# Side-chain changes in a minibinder against a bacterial MJ1316 domain

The target was a bacterial protein containing an MJ1316 RNA cyclic group end recognition domain.

Target sequence: MTPIHELLSRIRWDPGFGRGKIVIGYYDRVADRIIRVPLNQVSFEPGDRFSCLIADEEGFAHRVPLHRIREVSRNGRLIWQRPAGPGPQSRP

Starting binder, a helical miniprotein of 65 residues: SAIEEIIRISENFLNGGDISFAEFVRRMRELFREIKASGDPEAYRRARELMFAAVRVHEAEEAAQ

Predicted starting complex, target first:
């Protein structure tokens, strides 16, 4: 599986791969759910492989660790997904 | 207009004005809501870029204390 920072770097710098509607899904602890935002609401710093800034729908920006990113879609198709966590410990 | 006010407040904060980050965020929330209601996506994008810059300045100031 491609590390999330490598996928995001390819999306930002590869013109062919970066064209299209990229949507990032991250876990928000306050909302306790996955929030999905288009890539244009995300800002990266060069050399920062551990976090990014994300703006919500009200324009409020906050820093999000990259390990909180759970999924990435391109043109409505899932292209990256973090493996399920330790949920198997409590098998129903 | 809401975008002109966002630009002015953001530039004041970025240049070391007297407004606190908490008050800046409070005022920005209201202005973003107005821009979203007006349906001006370019103004919304520009305001978002200014908010990104302000958060970075705030983080740098916190680290320096």
């Amino acid at each position: 599986m491609t590390p999330i920072h490598e996928l995001l770097s390819r999306i930002r710098w590869d013109p062919g791969f970066g064209r299209g509607k990229i949507v990032i899904g991250y876990y928000d602890r306050v909302a306790d759910r996955i929030i999905r935002v288009p890539l244009n609401q995300v800002s990266f710093e060069p050399g920062d492989r551990f976090s990014c800034l994300i703006a919500d729908e009200e324009g409020f920006a906050h820093r999000v660790p990259l390990h909180r990113i759970r999924e990435v879609s391109r043109n409505g198709r899932l292209i990256w997904q973090r493996p399920a966590g330790p949920g198997p410990q409590s098998r129903p | 207009s809401a975008i002109e006010e966002i630009i002015r407040i953001s530039e004041n904060f970025l240049n070391g004005g007297d407004i606190s980050f908490a008050e800046f965020v409070r005022r920005m929330r209201e202005l973003f809501r107005e821009i979203k209601a007006s349906g001006d996506p370019e103004a919304y994008r520009r305001a978002r870029e200014l908010m990104f810059a302000a958060v970075r300045v705030h983080e740098a100031e916190e680290a320096a204390q």

The site comprised the target's Asn40–Glu45 loop and the strands and connecting loop between Leu53 and Arg63. It combined nonpolar side chains (Leu53, Ala55, Phe60, Ala61) with charged ones (Glu45, Glu57, Glu58, Arg63), and the binder faced it with helices 2 and 3.

All structures and binding outcomes here came from computation rather than experiment. Each variant introduced mutations into the running best binder, initially the starting design, and was compared with it.

## Phe52→Tyr + Glu59→Arg

On helix 3, Phe52 nestled among the target's Val42, Ser43, Leu53, Ile54, Ala55 and Ala61, while Glu59 formed a salt bridge with target Arg63. The mutations were predicted to impair binding severely, and no reliable complex emerged. The added hydroxyl may have been hard to bury, and arginine probably turned an attraction into a repulsion.

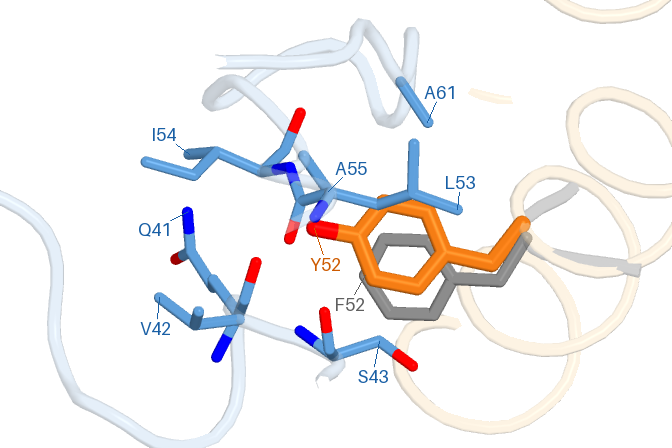
Phe52→Tyr overlaid on the earlier pose, with the old side chain gray, the new one orange, and target residues including Leu53, Ala55 and Ala61 blue. In every panel, a dashed line is a polar contact in that particular model; only those that persist from model to model count as bonds in the text.

## Phe32→Leu + Lys36→Arg

Phe32, on helix 2, lay against target Glu58 and Gly59, and nearby Lys36 paired with target Glu57. This variant was predicted to be highly damaging. Its placement was uncertain, although both mutations preserved chemical class. Leucine may have covered the glycine backbone less well than a flat ring, or arginine may have fitted the loop poorly.

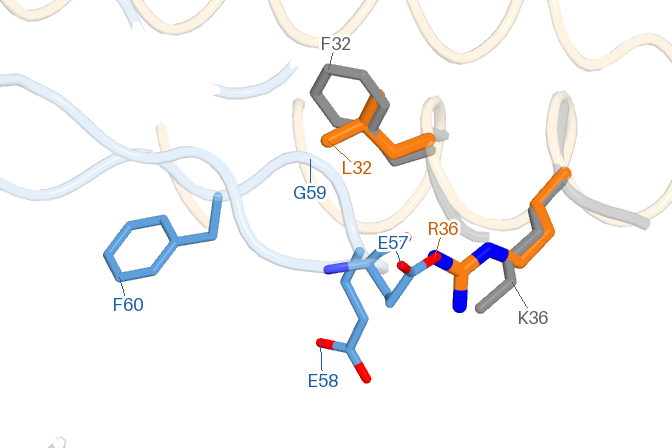
Phe32→Leu + Lys36→Arg overlaid on the earlier pose, beside target Glu57, Glu58, Gly59 and Phe60.

## Val55→Met + Arg56→Met

Helix 3 placed Val55 against target Leu53 and Ala61. Its neighbor Arg56 made a hydrogen bond to target Ser43 and a salt bridge to Glu45, despite lying near the target's positive Arg63. The two methionines were predicted to diminish binding greatly. No dependable pose resulted, plausibly because one crowded a small space and the other could not replace arginine's polar interactions.

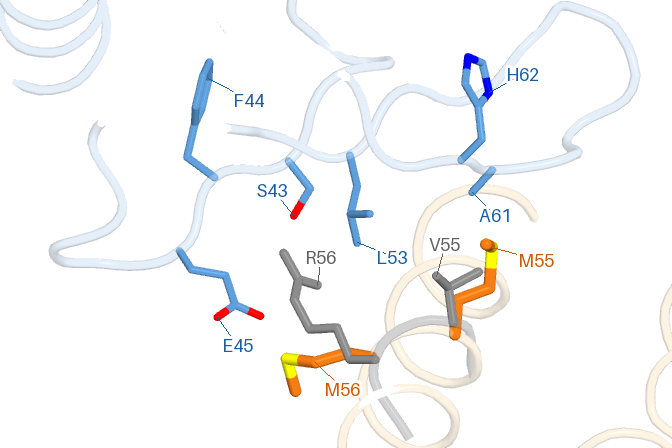
Val55→Met + Arg56→Met overlaid on the earlier pose, near target Ser43, Glu45, Leu53 and Ala61.

## Phe32→Thr + Arg48→Ile

Phe32 covered target Glu58 and Gly59, while Arg48, on helix 3, hydrogen-bonded to the backbone of target Asn40 and leaned on Gln41 and Ala55. The pair was predicted to be harmful, leaving the new contacts unresolved. Both replacements were shorter and β-branched, which could have cost reach as well as helix stability.

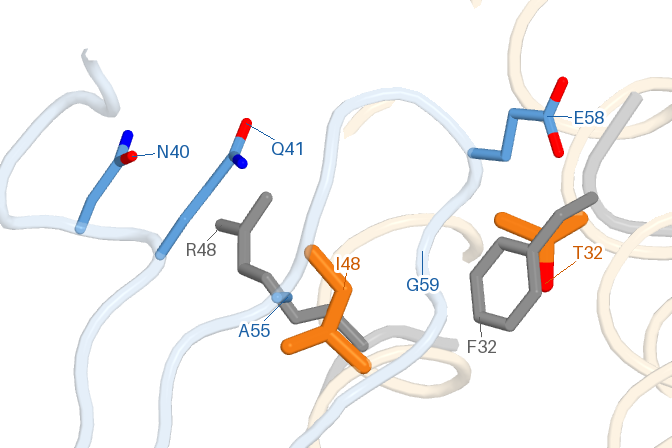
Phe32→Thr + Arg48→Ile with target Asn40, Gln41, Ala55, Glu58 and Gly59.

## Met28→His + Arg48→Ser

Met28, on helix 2, had no lasting contact with the target, whereas Arg48 reached target Asn40, Gln41 and Ala55. Together the mutations were predicted to improve binding, and this variant became the running best.

His28 now touched target Gly59, while Ser48 had no steady partner. Elsewhere, binder Phe21 met target Phe60 and binder Arg29 settled against target Glu58, although binder Tyr44 lost its hydrogen bond to the backbone of target Glu57. Closer seating of helix 2 may have outweighed the losses, but neither mutation could be credited alone.

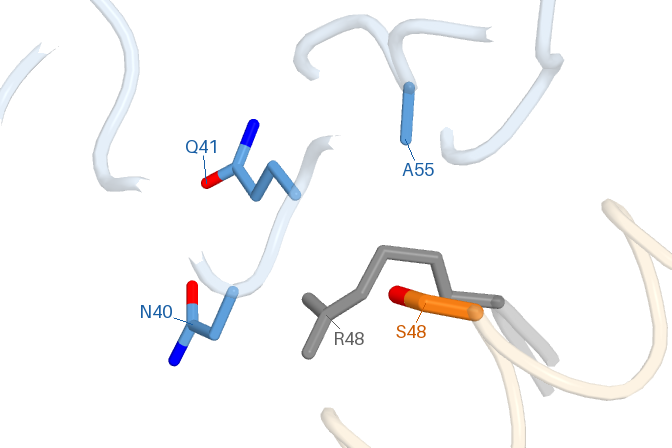
Arg48→Ser with target Asn40, Gln41 and Ala55.

## Arg29→Phe + Met51→Ile

Arg29 formed a salt bridge from helix 2 to target Glu58, and Met51 stretched from helix 3 across target Gly59, Phe60 and Ala61. Replacing both was predicted to be very damaging, and the binder could not be placed reliably. Phenylalanine could not sustain the charge pair, and branched isoleucine probably followed the strand less well than flexible methionine.

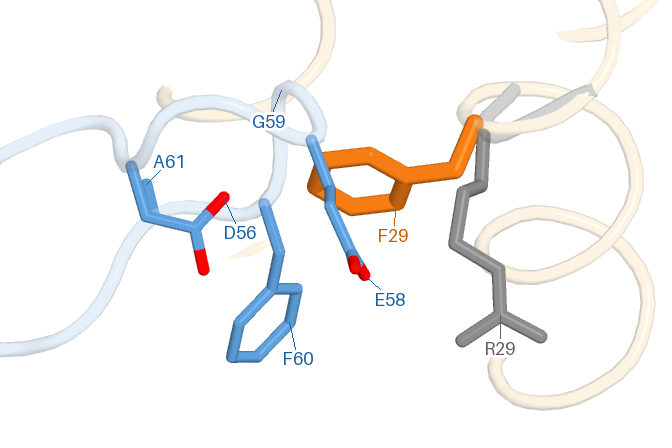
Arg29→Phe overlaid on the earlier pose, near target Asp56, Glu58 and Phe60.

## Arg29→Met + Met51→Ile

The same positions changed again: Arg29, the partner of target Glu58, and Met51, which covered target Gly59 through Ala61. This combination was predicted to impair binding sharply, with no trustworthy pose. A flexible residue at position 29 thus offered no rescue. Both variants removed the charge and introduced Ile51, so either feature could have been responsible.

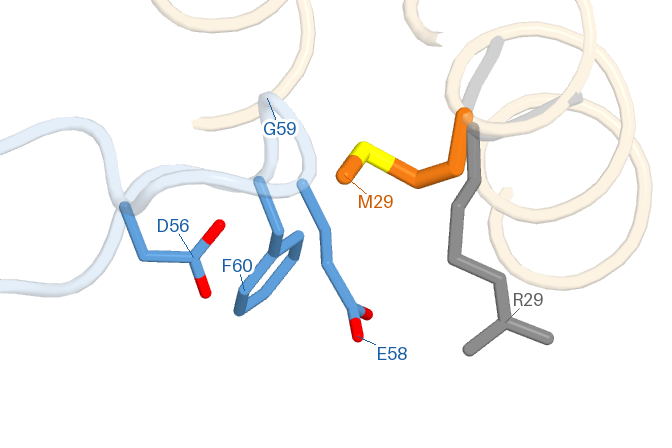
Arg29→Met overlaid on the earlier pose, near target Glu58, Gly59 and Phe60.

## Met51→Lys + Arg56→His

Met51 supplied nonpolar contact around target Phe60, and Arg56 engaged target Ser43, Glu45 and Leu53. The variant was predicted to be very harmful, and its interface remained undefined. Lysine likely brought a charge onto a surface that could not compensate for it, while shorter, mostly neutral histidine was a doubtful partner for the glutamate.

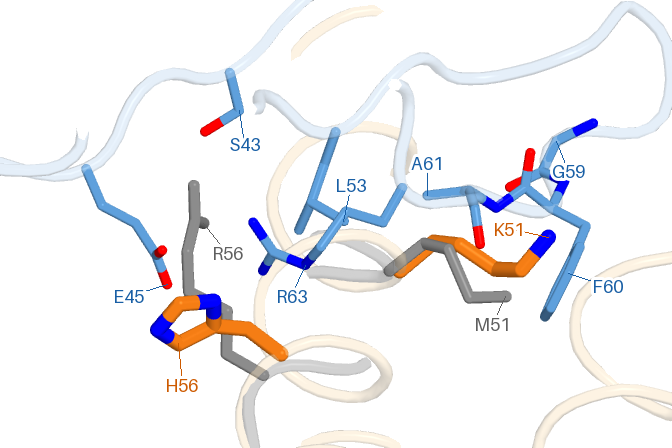
Met51→Lys + Arg56→His overlaid on the earlier pose, with target Ser43, Glu45, Phe60 and Ala61.

## His28→Gln + Phe52→Met

His28 rested on target Gly59, and Phe52 spanned the target's Gln41–Ser43 stretch and adjacent strands. Exchanging these rings for flexible chains was predicted to diminish binding steeply. No convincing complex was obtained. Since methionine retained nonpolar character, shape may have mattered at position 52, although the loss of histidine could also have contributed.

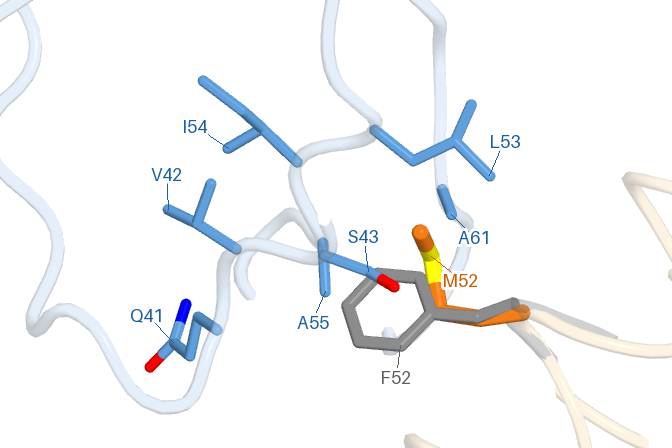
Phe52→Met overlaid on the earlier pose, among target Val42, Leu53, Ala55 and Ala61.

## Arg29→Lys + Glu59→Gly

Both original residues made salt bridges, Arg29 to target Glu58 and Glu59 to target Arg63. The mutations were predicted to be damaging. Lys29 kept its bridge and touched target Phe60, but binder Gly59 made no stable contact. Binder Arg56 also no longer lay close to target Arg63. Any relief from that repulsion was perhaps outweighed by the missing bridge and glycine's tendency to loosen helices.

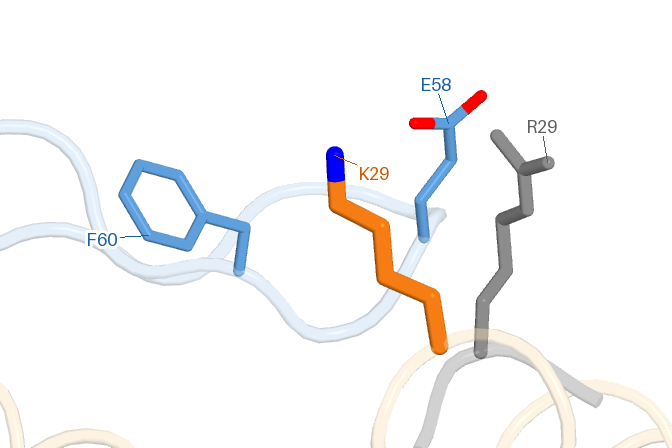
Arg29→Lys with target Glu58 and Phe60.

## Val25→Asn + Tyr44→Asn

Val25, on helix 2, touched target Phe60, and Tyr44, on helix 3, lay against target Gln41 and hydrogen-bonded to it. Asparagine at both positions was predicted to impair binding. Asn25 still met the target's ring, but Asn44 had no regular partner. Target Phe60 gained contact with binder Arg29 while losing binder Phe21 and Met51, suggesting poorer nonpolar cover for this aromatic side chain.

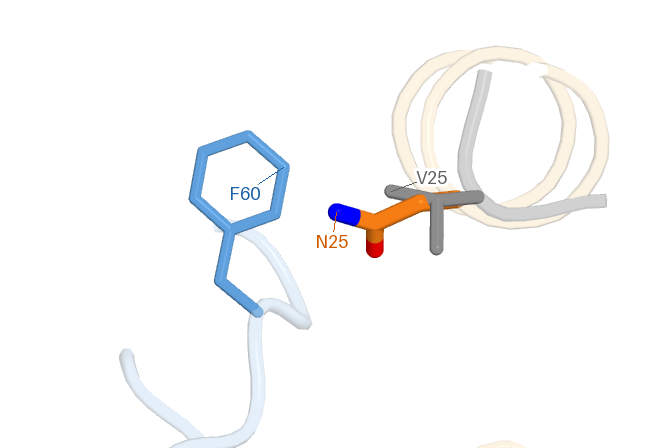
Val25→Asn beside target Phe60.

## Phe52→Ile + Glu59→Gln

Phe52 occupied the patch between the target's loop and strands, and Glu59 paired with target Arg63. These changes were predicted to be strongly harmful. Ile52 retained target Gln41, Ser43, Leu53 and Ala55 but missed Val42, Ile54 and Ala61, and Gln59 offered a hydrogen bond in place of the salt bridge. Binder Phe21 and Arg29 also lost their packing against target Phe60 and Glu58, respectively. Incomplete filling of the patch may have unsettled the wider interface.

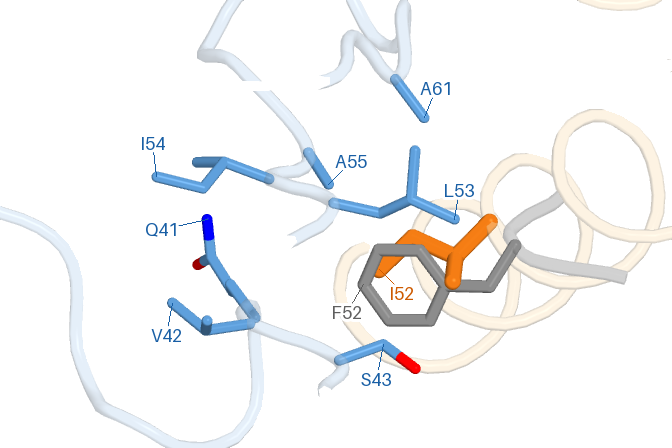
Phe52→Ile among target Val42, Leu53, Ile54, Ala55 and Ala61.

## Met51→Leu + Arg56→Asn

Met51 lay along target Gly59 through Ala61, while Arg56 extended to target Ser43 and Glu45. The substitutions were predicted to diminish binding drastically, and no clear arrangement emerged. Asparagine lacked arginine's length and charge, and even leucine's modest branching may have fitted the strand poorly.

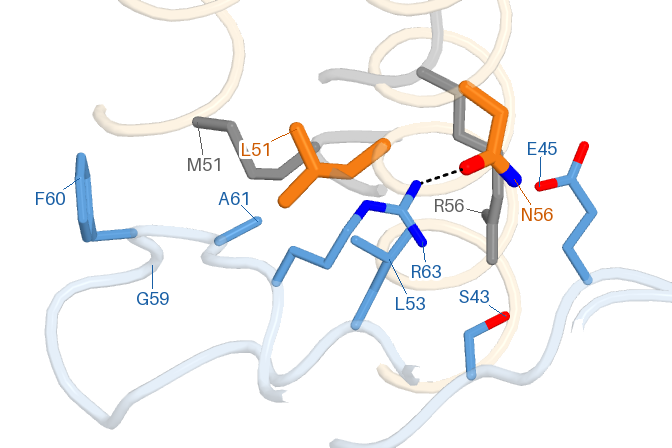
Met51→Leu + Arg56→Asn with target Ser43, Glu45, Phe60 and Ala61.

## His28→Leu + Glu59→Trp

His28 contacted target Gly59, and binder Glu59 complemented the charge of target Arg63. Making both positions hydrophobic was predicted to be severely damaging. The new contacts could not be established, but tryptophan probably added awkward bulk while removing a salt bridge, and leucine may have suited the target's backbone less well than histidine.

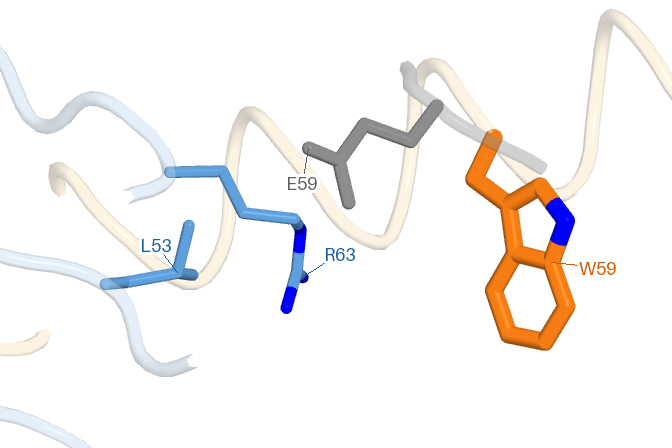
Glu59→Trp overlaid on the earlier pose, beside target Leu53 and Arg63.

## Met51→Phe + Phe52→Glu

Between them, Met51 and Phe52 covered much of the target's nonpolar surface, including Leu53, Ala55, Phe60 and Ala61. This pair of mutations was predicted to impair binding greatly, yielding no credible pose. Burying glutamate there would likely have been costly, and a rigid ring at position 51 may have crowded the strand.

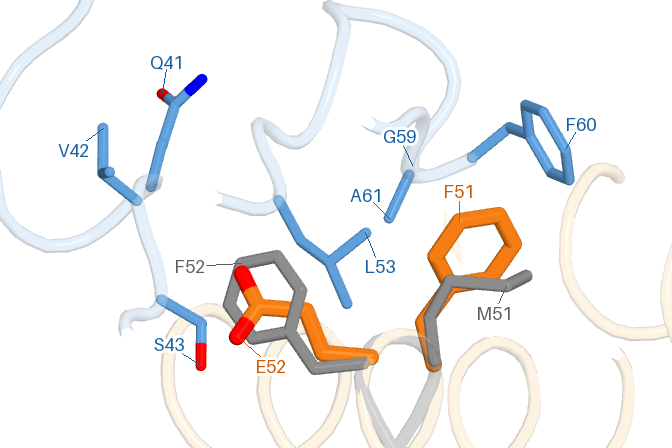
Met51→Phe + Phe52→Glu overlaid on the earlier pose, with target Val42, Leu53, Phe60 and Ala61.

## Val25→Ala + Glu61→Arg

Val25 sat against target Phe60, whereas Glu61, late in helix 3, had no persistent target contact. The variant was predicted to be advantageous and became the running best. Ala25 still touched the ring, and Arg61 also lacked a steady partner, so the contacts did not explain the gain. Alanine's preference for helices or a more favorable overall charge might have contributed.

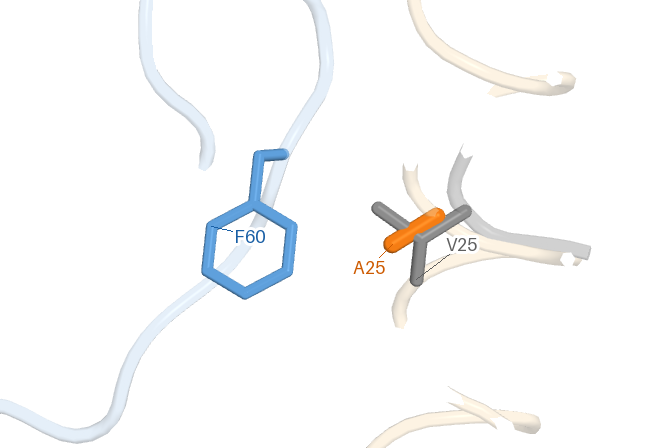
Val25→Ala beside target Phe60.

## His28→Met + Met51→Trp

In the running best, His28 only grazed target Gly59, while Met51 lay against target Phe60 and Ala61. The mutations were predicted to be highly harmful, and the binder's position became uncertain. Tryptophan may have been too large for the space beside the strand, though an effect of Met28 could not be excluded.

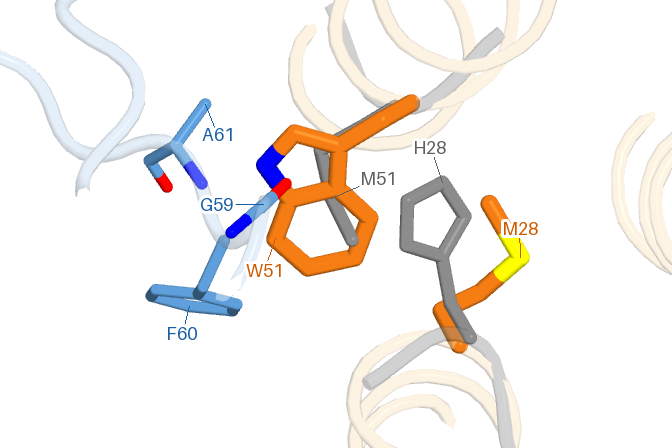
His28→Met + Met51→Trp overlaid on the earlier pose, with target Gly59, Phe60 and Ala61.

## Tyr44→Arg + Ser48→Arg

On helix 3, Tyr44 just brushed target Gln41, and Ser48 made no sustained contact. The two arginines were predicted to boost binding, and both were kept. Arg48 recovered its hydrogen bond to the backbone of target Asn40 and its contacts with Gln41 and Ala55, while Arg44 found no fixed partner. The restored reach offered a plausible explanation, although added positive charge near an acidic site may also have helped.

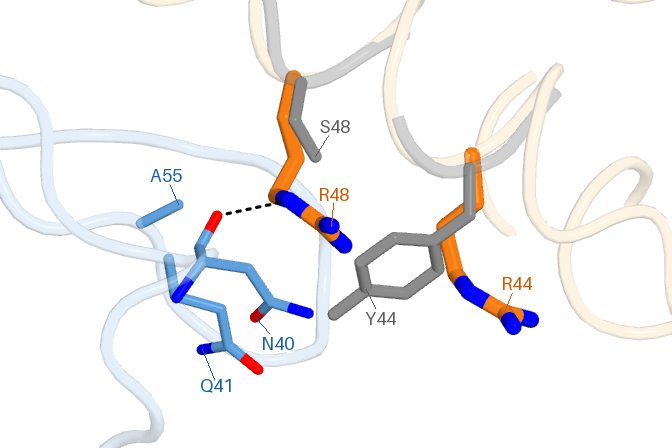
Tyr44→Arg + Ser48→Arg with target Asn40, Gln41 and Ala55.

## The resulting design

The best design overall carried Val25→Ala + Met28→His + Tyr44→Arg + Glu61→Arg, with position 48 back at its original arginine. Together these mutations were predicted to improve binding greatly over the start, and the interface was modelled with confidence.

Final sequence: SAIEEIIRISENFLNGGDISFAEFARRHRELFREIKASGDPEARRRARELMFAAVRVHEAREAAQ

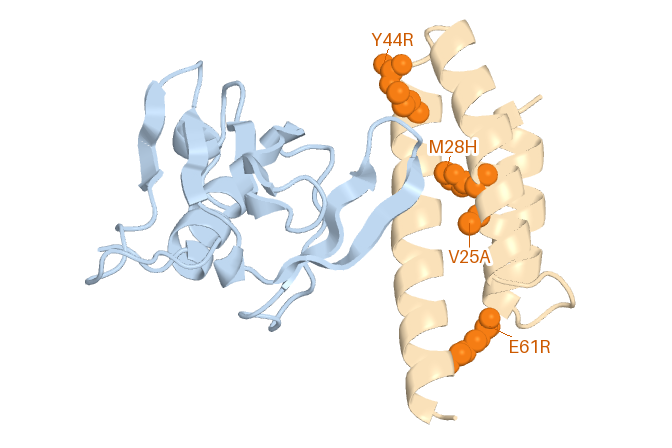
The final complex, with the target pale blue, the binder pale orange, and side chains that differ from the start as orange spheres.

## What this target wanted from a binder

Because mutations came in pairs, preferences at single positions remained inferences. The predictions favored a closely fitted nonpolar center on helix 3: a phenyl ring at 52 between the target's loop and strands, flexible methionine at 51 over target Phe60 and Ala61, and compact valine at 55 beside target Leu53. On helix 2, they favored Phe21 and a small nonpolar residue at 25 against target Phe60, with the rings of His28 and Phe32 over target Gly59.

Around that center, the favored design used long, charged side chains. Binder Arg29, Arg56 and Glu59 paired with target Glu58, Glu45 and Arg63, respectively, while binder Lys36 and Arg48 reached the target's backbone at Glu57 and Asn40. Arg48 appeared dispensable, since one improved variant lacked it.

The predictions argued against variants that put charge, extra bulk or a different shape into the nonpolar center, replaced the rings facing target Gly59, or gave up the surrounding salt bridges.